Biochemist: The target is NrdH-redoxin from a Flavobacteriales bacterium.

Target sequence: MERIIMYGTTWCGDCVRAKAVFDHYKIDYDFVNIEEDEMAAKKVMEINNGKRVVPTLIIGKVPYTNPSYSELQELIQPYISKED

Starting antibody Fv: VH: QVQLTESGPGLVAPSQSLSITCTVSGFSLTEYVVHWVRQPPGKGLEWLVVIFPGGSAYYNSALKSRLSISKDNSKSQVFLKMNSLQTDDTAMYYCARLAYDGYWGQGTTLTVSS VL: DIELTQSPATLSVTPGDSVSLSCRASQSIDADLHWYQQKSHESPRLLIKYADLLESGIPSRFSGSGSGTDFTLSINSVETEDFGMYFCQQIDDYPYTFGGGTKLEIK

Computed backbone of the complex, before any changes:
């Protein structure tokens, strides 16, 4: 499966939550800090109708803007190892 | 290995100022927020302030007039200052990462006594 | 400020009992709640993050549930090392606030 990409910041509470969830389930993802990457910040704004909304996740090539905890749990189910 | 270590004066007279330092290792202050929390003897935990990677801060409104926070990223140190100390400021003071993983320092005791 | 109300204030139990500790928030905080254990003269120890995620190294007899305003920490078959204080903390909005605690003590 393609790796999850998270656009975010290190201090955003919803970004911290998403990171904590991914790490709990040992899900591989790429974190892109938009404060350090101007092109990524522009991509986030393009996805979100001109707004810098974080976290913005790319899961299975589909963008998801700041999903709720329950939505995040649903989205990641295919990535959770059954061997755990 | 993530570690946070607090250091401070221990005993301070009323009306004086507190300065305590949090020294961190295993992570960068440019990537993570650091919080200060205190706990009076035998009582619950009170959140004080957060400092963000960029150096801005958000303070507990009840204490905002007496608190200031700063940091030195190159020394991996966060500095907390509290002015106009009173005896009810006696507490254990912790620095911590709270939202991701709850890493706490061991704390430093402040006693405010005449 | 978001208030967290913990109940009961004290639970007296015998090792082997199963218990539930309650934390209620004054407004919805989604799943943004942590549970800590604190023993005398120690720093708080994270048990459960985001209401139901067991922290690495914490025994599986600990579990958490809830979302919104009502949250529960459960301990299945209490062991002697589990006696101490338990705090909930919300990390939904600043200031991050803590509950007043539940003391788990031996009967």
């Amino acid at each position: 499966m393609e790796r999850i990409i998270m656009y975010g910041t290190t201090w955003c509470g919803d970004c911290v939550r998403a990171k904590a969830v991914f790490d709990h389930y040992k899900i591989d993802y790429d974190f892109v800090n938009i404060e350090e990457d101007e092109m990524a910040a522009k991509k986030v704004m393009e996805i979100n109708n001109g707004k810098r909304v974080v976290p913005t996740l790319i899961i299975g090539k589909v963008p998801y803007t700041n999903p709720s905890y329950s939505e995040l749990q649903e989205l990641i189910q295919p990535y959770i190892s059954k061997e755990d | 290995q993530v570690q946070l270590t607090e250091s401070g004066p221990g005993l301070v007279a009323p009306s004086q100022s507190l300065s305590i330092t949090c020294t961190v290792s295993g992570f960068s202050l440019t990537e993570y927020v650091v919080h200060w929390v205190r706990q009076p003897p035998g009582k619950g935990l009170e959140w004080l302030v957060v400092i963000f990677p960029g150096g801005s801060a958000y303070y507990n409104s009840a204490l905002k007039s007496r608190l200031s926070i700063s940091k030195d990223n190159s020394k991996s140190q966060v500095f907390l200052k509290m002015n106009s100390l009173q005896t009810d400021d006696t507490a254990m003071y912790y620095c911590a990462r709270l939202a991701y993983d709850g890493y706490w320092g061991q704390g430093t005791t402040l006693t405010v006594s005449s | 400020d978001i208030e967290l109300t913990q109940s009961p204030a004290t639970l007296s139990v015998t090792p082997g009992d199963s218990v539930s500790l309650s934390c209620r928030a004054s407004q919805s905080i989604d799943a943004d709640l942590h549970w800590y254990q604190q023993k005398s003269h120690e720093s708080p120890r994270l048990l459960i993050k985001y209401a139901d995620l067991l922290e690495s190294g914490i025994p599986s007899r600990f579990s958490g549930s809830g979302s919104g305003t009502d949250f529960t920490l459960s301990i299945n078959s209490v062991e002697t090392e589990d006696f101490g204080m338990y705090f909930c903390q919300q990390i939904d909005d600043y200031p991050y606030t803590f509950g007043g605690g539940t003391k788990l003590e031996i009967k």

Structural biologist: The structures and effects we discuss are predictions rather than measurements, and real binding may differ.

Biochemist: Numbering sequentially along the heavy chain (HC) and light chain (LC), what happens to affinity with LC Y50L?

Structural biologist: Predicted affinity falls sharply. LC Y50, in CDR-L2, rests against target R17, A20 and Y69, and with leucine the antibody has no reliable placement. The broad aromatic ring probably covers this patch in a way leucine cannot. The starting design remains our reference, the best so far.

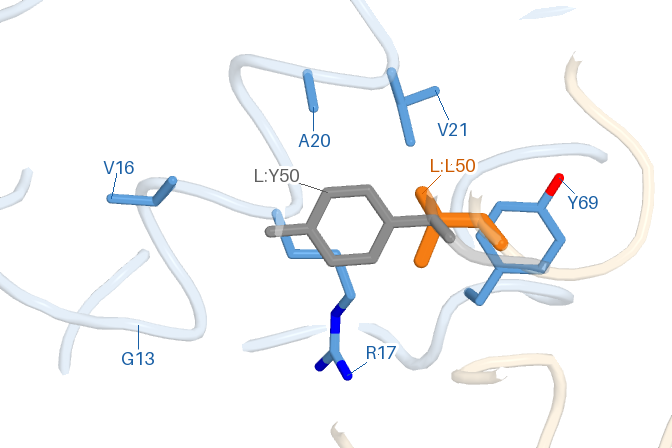
LC Y50L near target R17, A20 and Y69, with the old side chain gray, the new one orange and target residues blue. In every panel, a dashed line is a polar contact in that particular model; the discussion ignores those that don't recur across predictions.

Biochemist: Is the HC Y100V variant likely to gain or lose affinity?

Structural biologist: Likely to lose a great deal. This CDR-H3 tyrosine lies along target helix residues V16, K19, A20 and D23, and hydrogen-bonds to D23. Valine lacks both ring and hydroxyl, but the complex becomes too uncertain to show what matters.

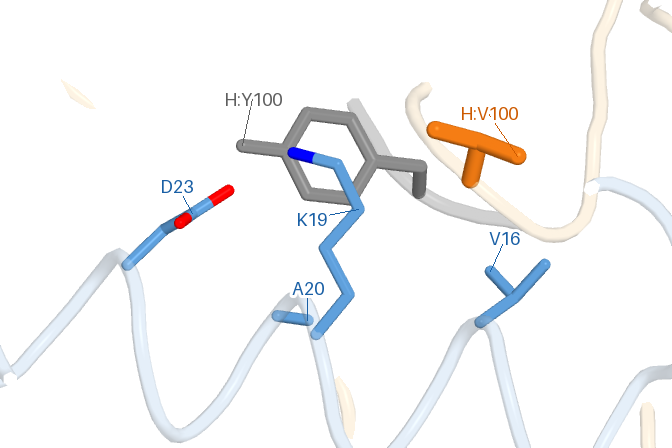
HC Y100V beside target V16, K19, A20 and D23.

Biochemist: Is the interaction likely to be reinforced by HC E31D?

Structural biologist: No, likely badly undermined. HC E31, in CDR-H1, hydrogen-bonds through its backbone to target T10. Aspartate keeps the charge and the backbone, yet no convincing complex emerges. The contacts don't explain this loss.

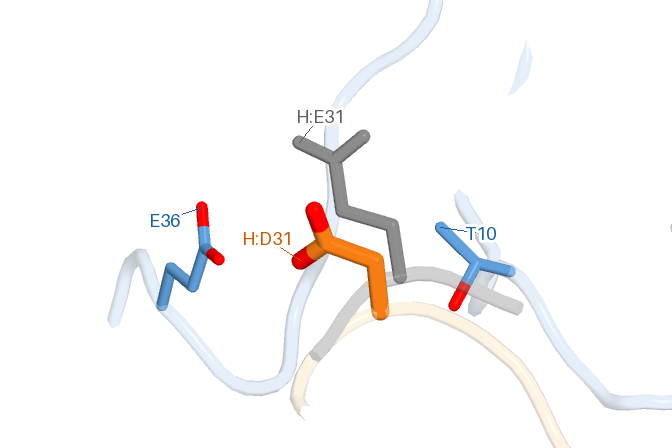
HC E31D with target T10 and E36.

Biochemist: What does HC Y100F do to affinity?

Structural biologist: Computed affinity drops steeply, and the binding arrangement becomes uncertain. Phenylalanine keeps the ring but lacks the hydroxyl that bonds to target D23. Together with valine, that suggests the bond matters in this reference.

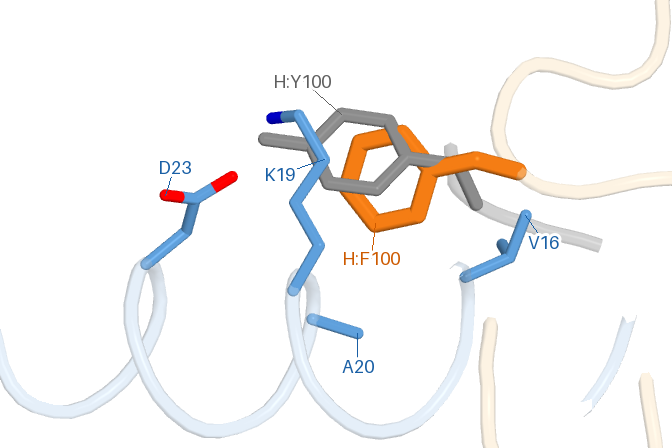
HC Y100F beside target V16, K19, A20 and D23.

Biochemist: Would you expect a gain or a loss from HC G54H?

Structural biologist: A likely gain in affinity. The CDR-H2 glycine has no stable contact with the target, whereas histidine grazes target W11. So light a touch may be only part of the reason. This variant becomes the reference.

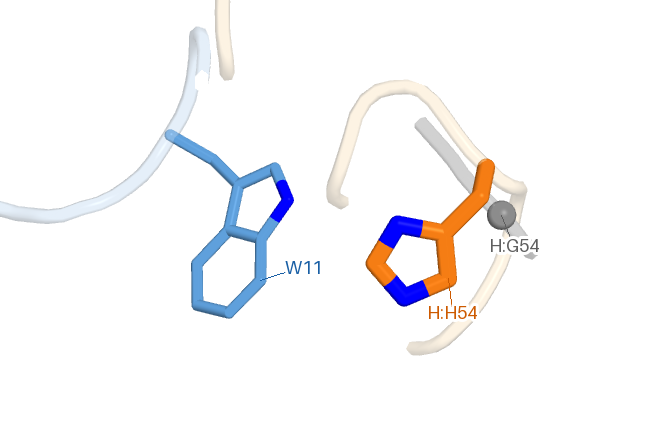
HC G54H next to target W11.

Biochemist: With that histidine in place, is HC Y100F likely to reinforce the interaction?

Structural biologist: No, it likely weakens it severely again. Tyrosine still lines the target helix and bonds to D23, while the phenylalanine variant cannot be placed with confidence. HC H54 apparently doesn't compensate.

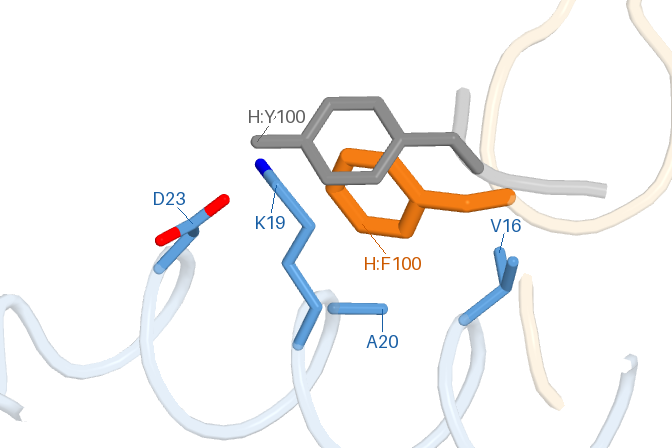
HC Y100F with target V16, K19, A20 and D23.

Biochemist: What happens when HC A99Y is introduced?

Structural biologist: Modelled affinity falls a long way. This CDR-H3 alanine just brushes target V16, and tyrosine leaves no dependable docking. There may be too little room for a large ring.

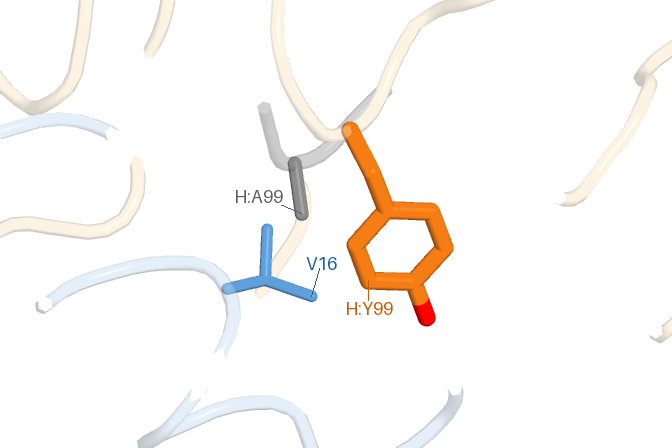
HC A99Y near target V16.

Biochemist: How do you assess HC F52E, as a gain or a loss?

Structural biologist: A large predicted gain. Glutamate sits against target W11, as the CDR-H2 phenylalanine does, and HC H54 now hydrogen-bonds to target E35. The loop may settle in a way that allows this bond, outweighing a new like-charge approach between HC E31 and target E36. The reference now carries HC G54H and F52E.

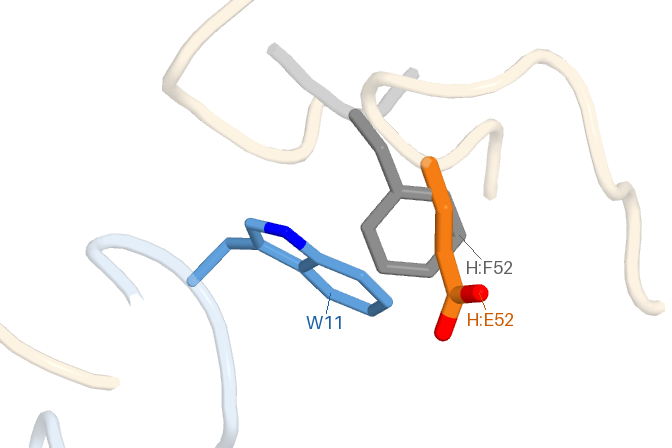
HC F52E next to target W11.

Biochemist: Is HC E52M likely to strengthen the interaction?

Structural biologist: No, likely to weaken it. Methionine still meets target W11, and HC Y100 gains packing against target D23. However, the hydrogen bonds from HC H54 to target E35 and from HC E31 to target T10 disappear, as does the like-charge approach to target E36. Glutamate seems to support neighboring bonds better than either hydrophobic residue, so it stays.

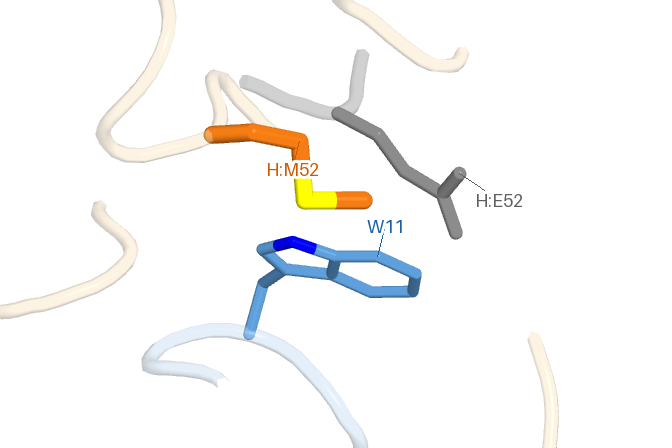
HC E52M next to target W11.

Biochemist: How does affinity respond to HC A99W?

Structural biologist: It is predicted to fall. Tryptophan trades alanine's faint touch on target V16 for packing against G13, and LC L53 picks up target A20. Those added contacts don't account for a loss, but both aromatic swaps suggest bulk is costly here. Alanine stays.

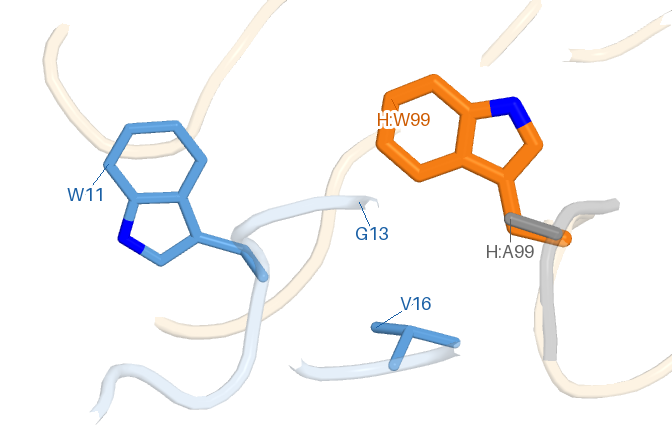
HC A99W among target W11, G13 and V16.

Biochemist: Should LC D30E reinforce the interaction?

Structural biologist: No, it likely undermines it. The CDR-L1 aspartate forms a salt bridge with target R17 and a hydrogen bond to the backbone of target Y69. Glutamate keeps only the bridge. The shorter side chain probably has the right reach for both, and it is retained.

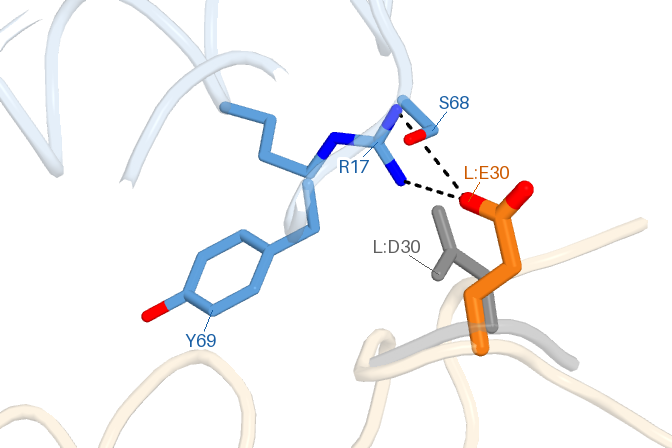
LC D30E with target R17, S68 and Y69.

Biochemist: Is the HC E31L variant predicted to gain or lose affinity?

Structural biologist: Likely neither; predicted affinity stays about the same. Leucine preserves the backbone bond to target T10, packs against that residue and removes the like-charge pairing with target E36, with no clear net benefit. A negative charge seems dispensable here. The reference keeps glutamate.

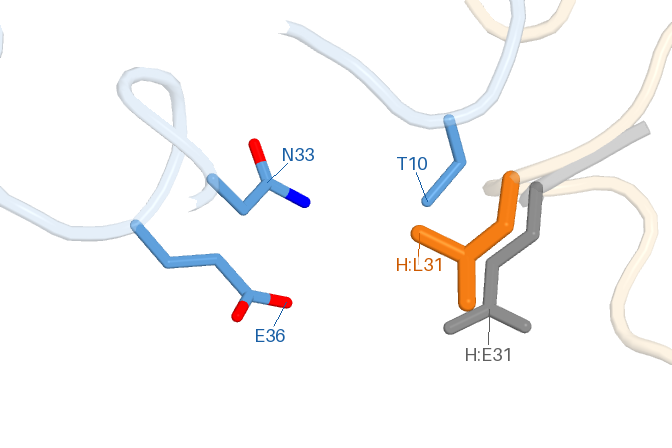
HC E31L with target T10, N33 and E36.

Biochemist: What happens to affinity with HC Y32I?

Structural biologist: Predicted affinity rises. This CDR-H1 tyrosine bonds to target K19 in the starting design, but has no persistent target contact in the current reference, and isoleucine makes none either. The like-charge approach between HC E31 and target E36 goes away, although HC E31L removes that too without a gain. The cause is therefore unclear, perhaps a change in loop shape. HC Y32I joins the reference.

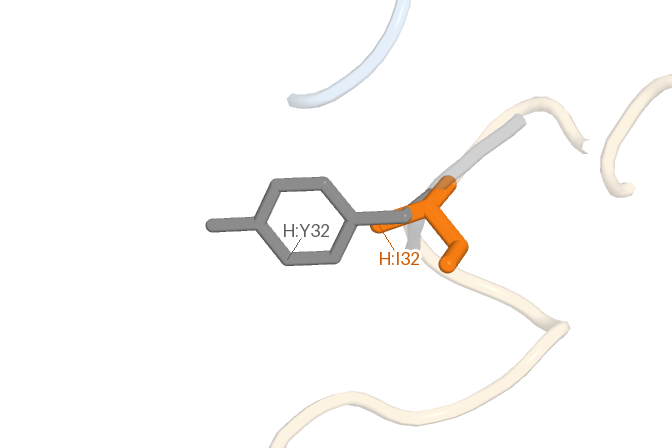
HC Y32I, with no target residue close enough to be drawn.

Biochemist: Is the LC L54I variant likely to gain or lose affinity?

Structural biologist: Probably neither. Leucine and isoleucine both only skim target H24 from CDR-L2, so moving the side chain's branch point seems to matter little. The reference is unchanged.

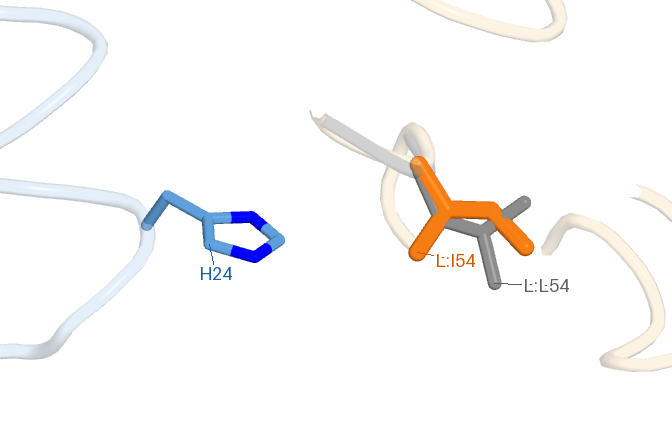
LC L54I near target H24.

Biochemist: Is the interaction likely to be reinforced by HC Y100G?

Structural biologist: No, likely left about as it is. Tyrosine lies against target V16, K19 and A20 and bonds to D23, while glycine retains only a glancing contact with V16. The contacts don't explain why this is tolerated when valine and phenylalanine fare so poorly. Those swaps belong to earlier references, so the interface may now depend less on this position, or glycine's flexibility may compensate. Tyrosine stays, but we cannot call it essential.

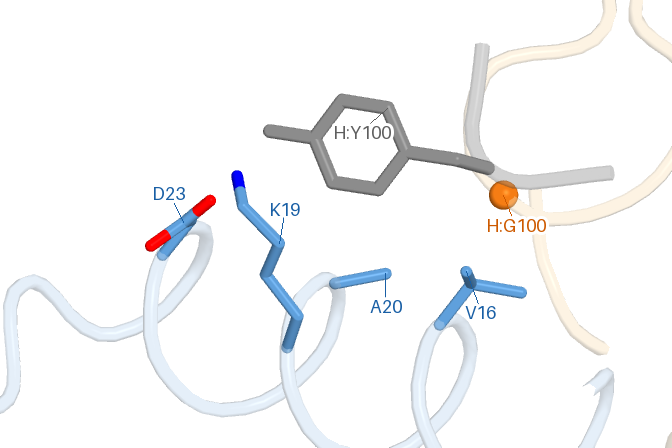
HC Y100G beside target V16, K19, A20 and D23.

Biochemist: What does LC L54N do to affinity?

Structural biologist: It is expected to hold steady. Polar asparagine brushes target H24 just as hydrophobic leucine does, which suggests a tolerant position at the rim. The reference keeps leucine.

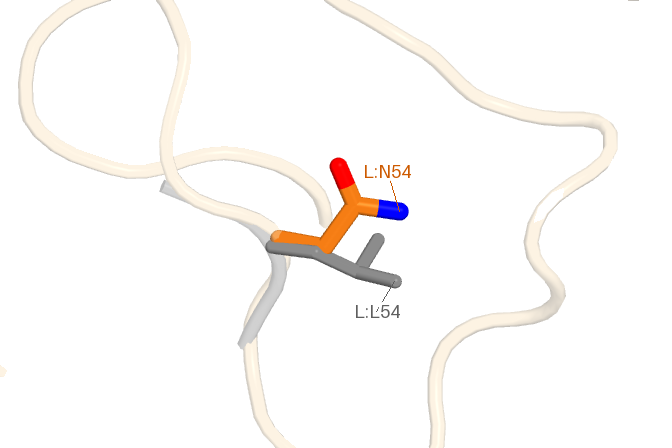
LC L54N, with no target residue close enough to be drawn.

Biochemist: Which design comes out best overall?

Structural biologist: The one carrying HC Y32I, F52E and G54H. It is predicted to bind far better than the starting design, with a confidently modelled interface.

Its sequence: VH: QVQLTESGPGLVAPSQSLSITCTVSGFSLTEIVVHWVRQPPGKGLEWLVVIEPHGSAYYNSALKSRLSISKDNSKSQVFLKMNSLQTDDTAMYYCARLAYDGYWGQGTTLTVSS VL: DIELTQSPATLSVTPGDSVSLSCRASQSIDADLHWYQQKSHESPRLLIKYADLLESGIPSRFSGSGSGTDFTLSINSVETEDFGMYFCQQIDDYPYTFGGGTKLEIK

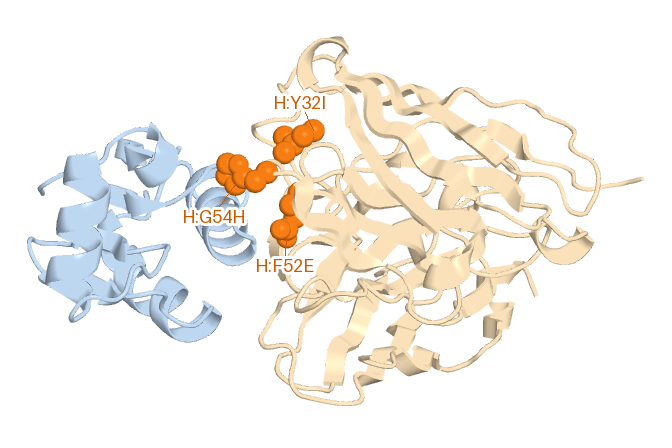
The whole final complex, with the target pale blue, the binder pale orange and the side chains that differ from the start as orange spheres.

Biochemist: So what does this target want from a binder?

Structural biologist: The predictions favor surrounding target W11 with HC V33, E52, P53 and H54. Glutamate is preferred to phenylalanine or methionine at HC 52, alongside a histidine at HC 54 that can bond to target E35. Isoleucine is preferred to tyrosine at HC 32, apparently indirectly. HC 31 holds target T10 through its backbone and accepts glutamate or leucine.

On the light chain, they favor an aromatic tyrosine at LC 50 against target R17, A20 and Y69, and a short acid at LC 30 linking target R17 and the Y69 backbone. LC D32 also pairs with target R17, LC A31 and D52 meet target Y69, and LC L53 covers target V21, H24 and Y25, though no variant probes these positions. LC 54 appears permissive.

They disfavor bulky aromatics at HC 99, leucine at LC 50, glutamate at LC 30 and aspartate at HC 31. At HC 100, tyrosine is the best-supported choice against the target helix: valine and phenylalanine fare badly in early references, while glycine is tolerated in the final one.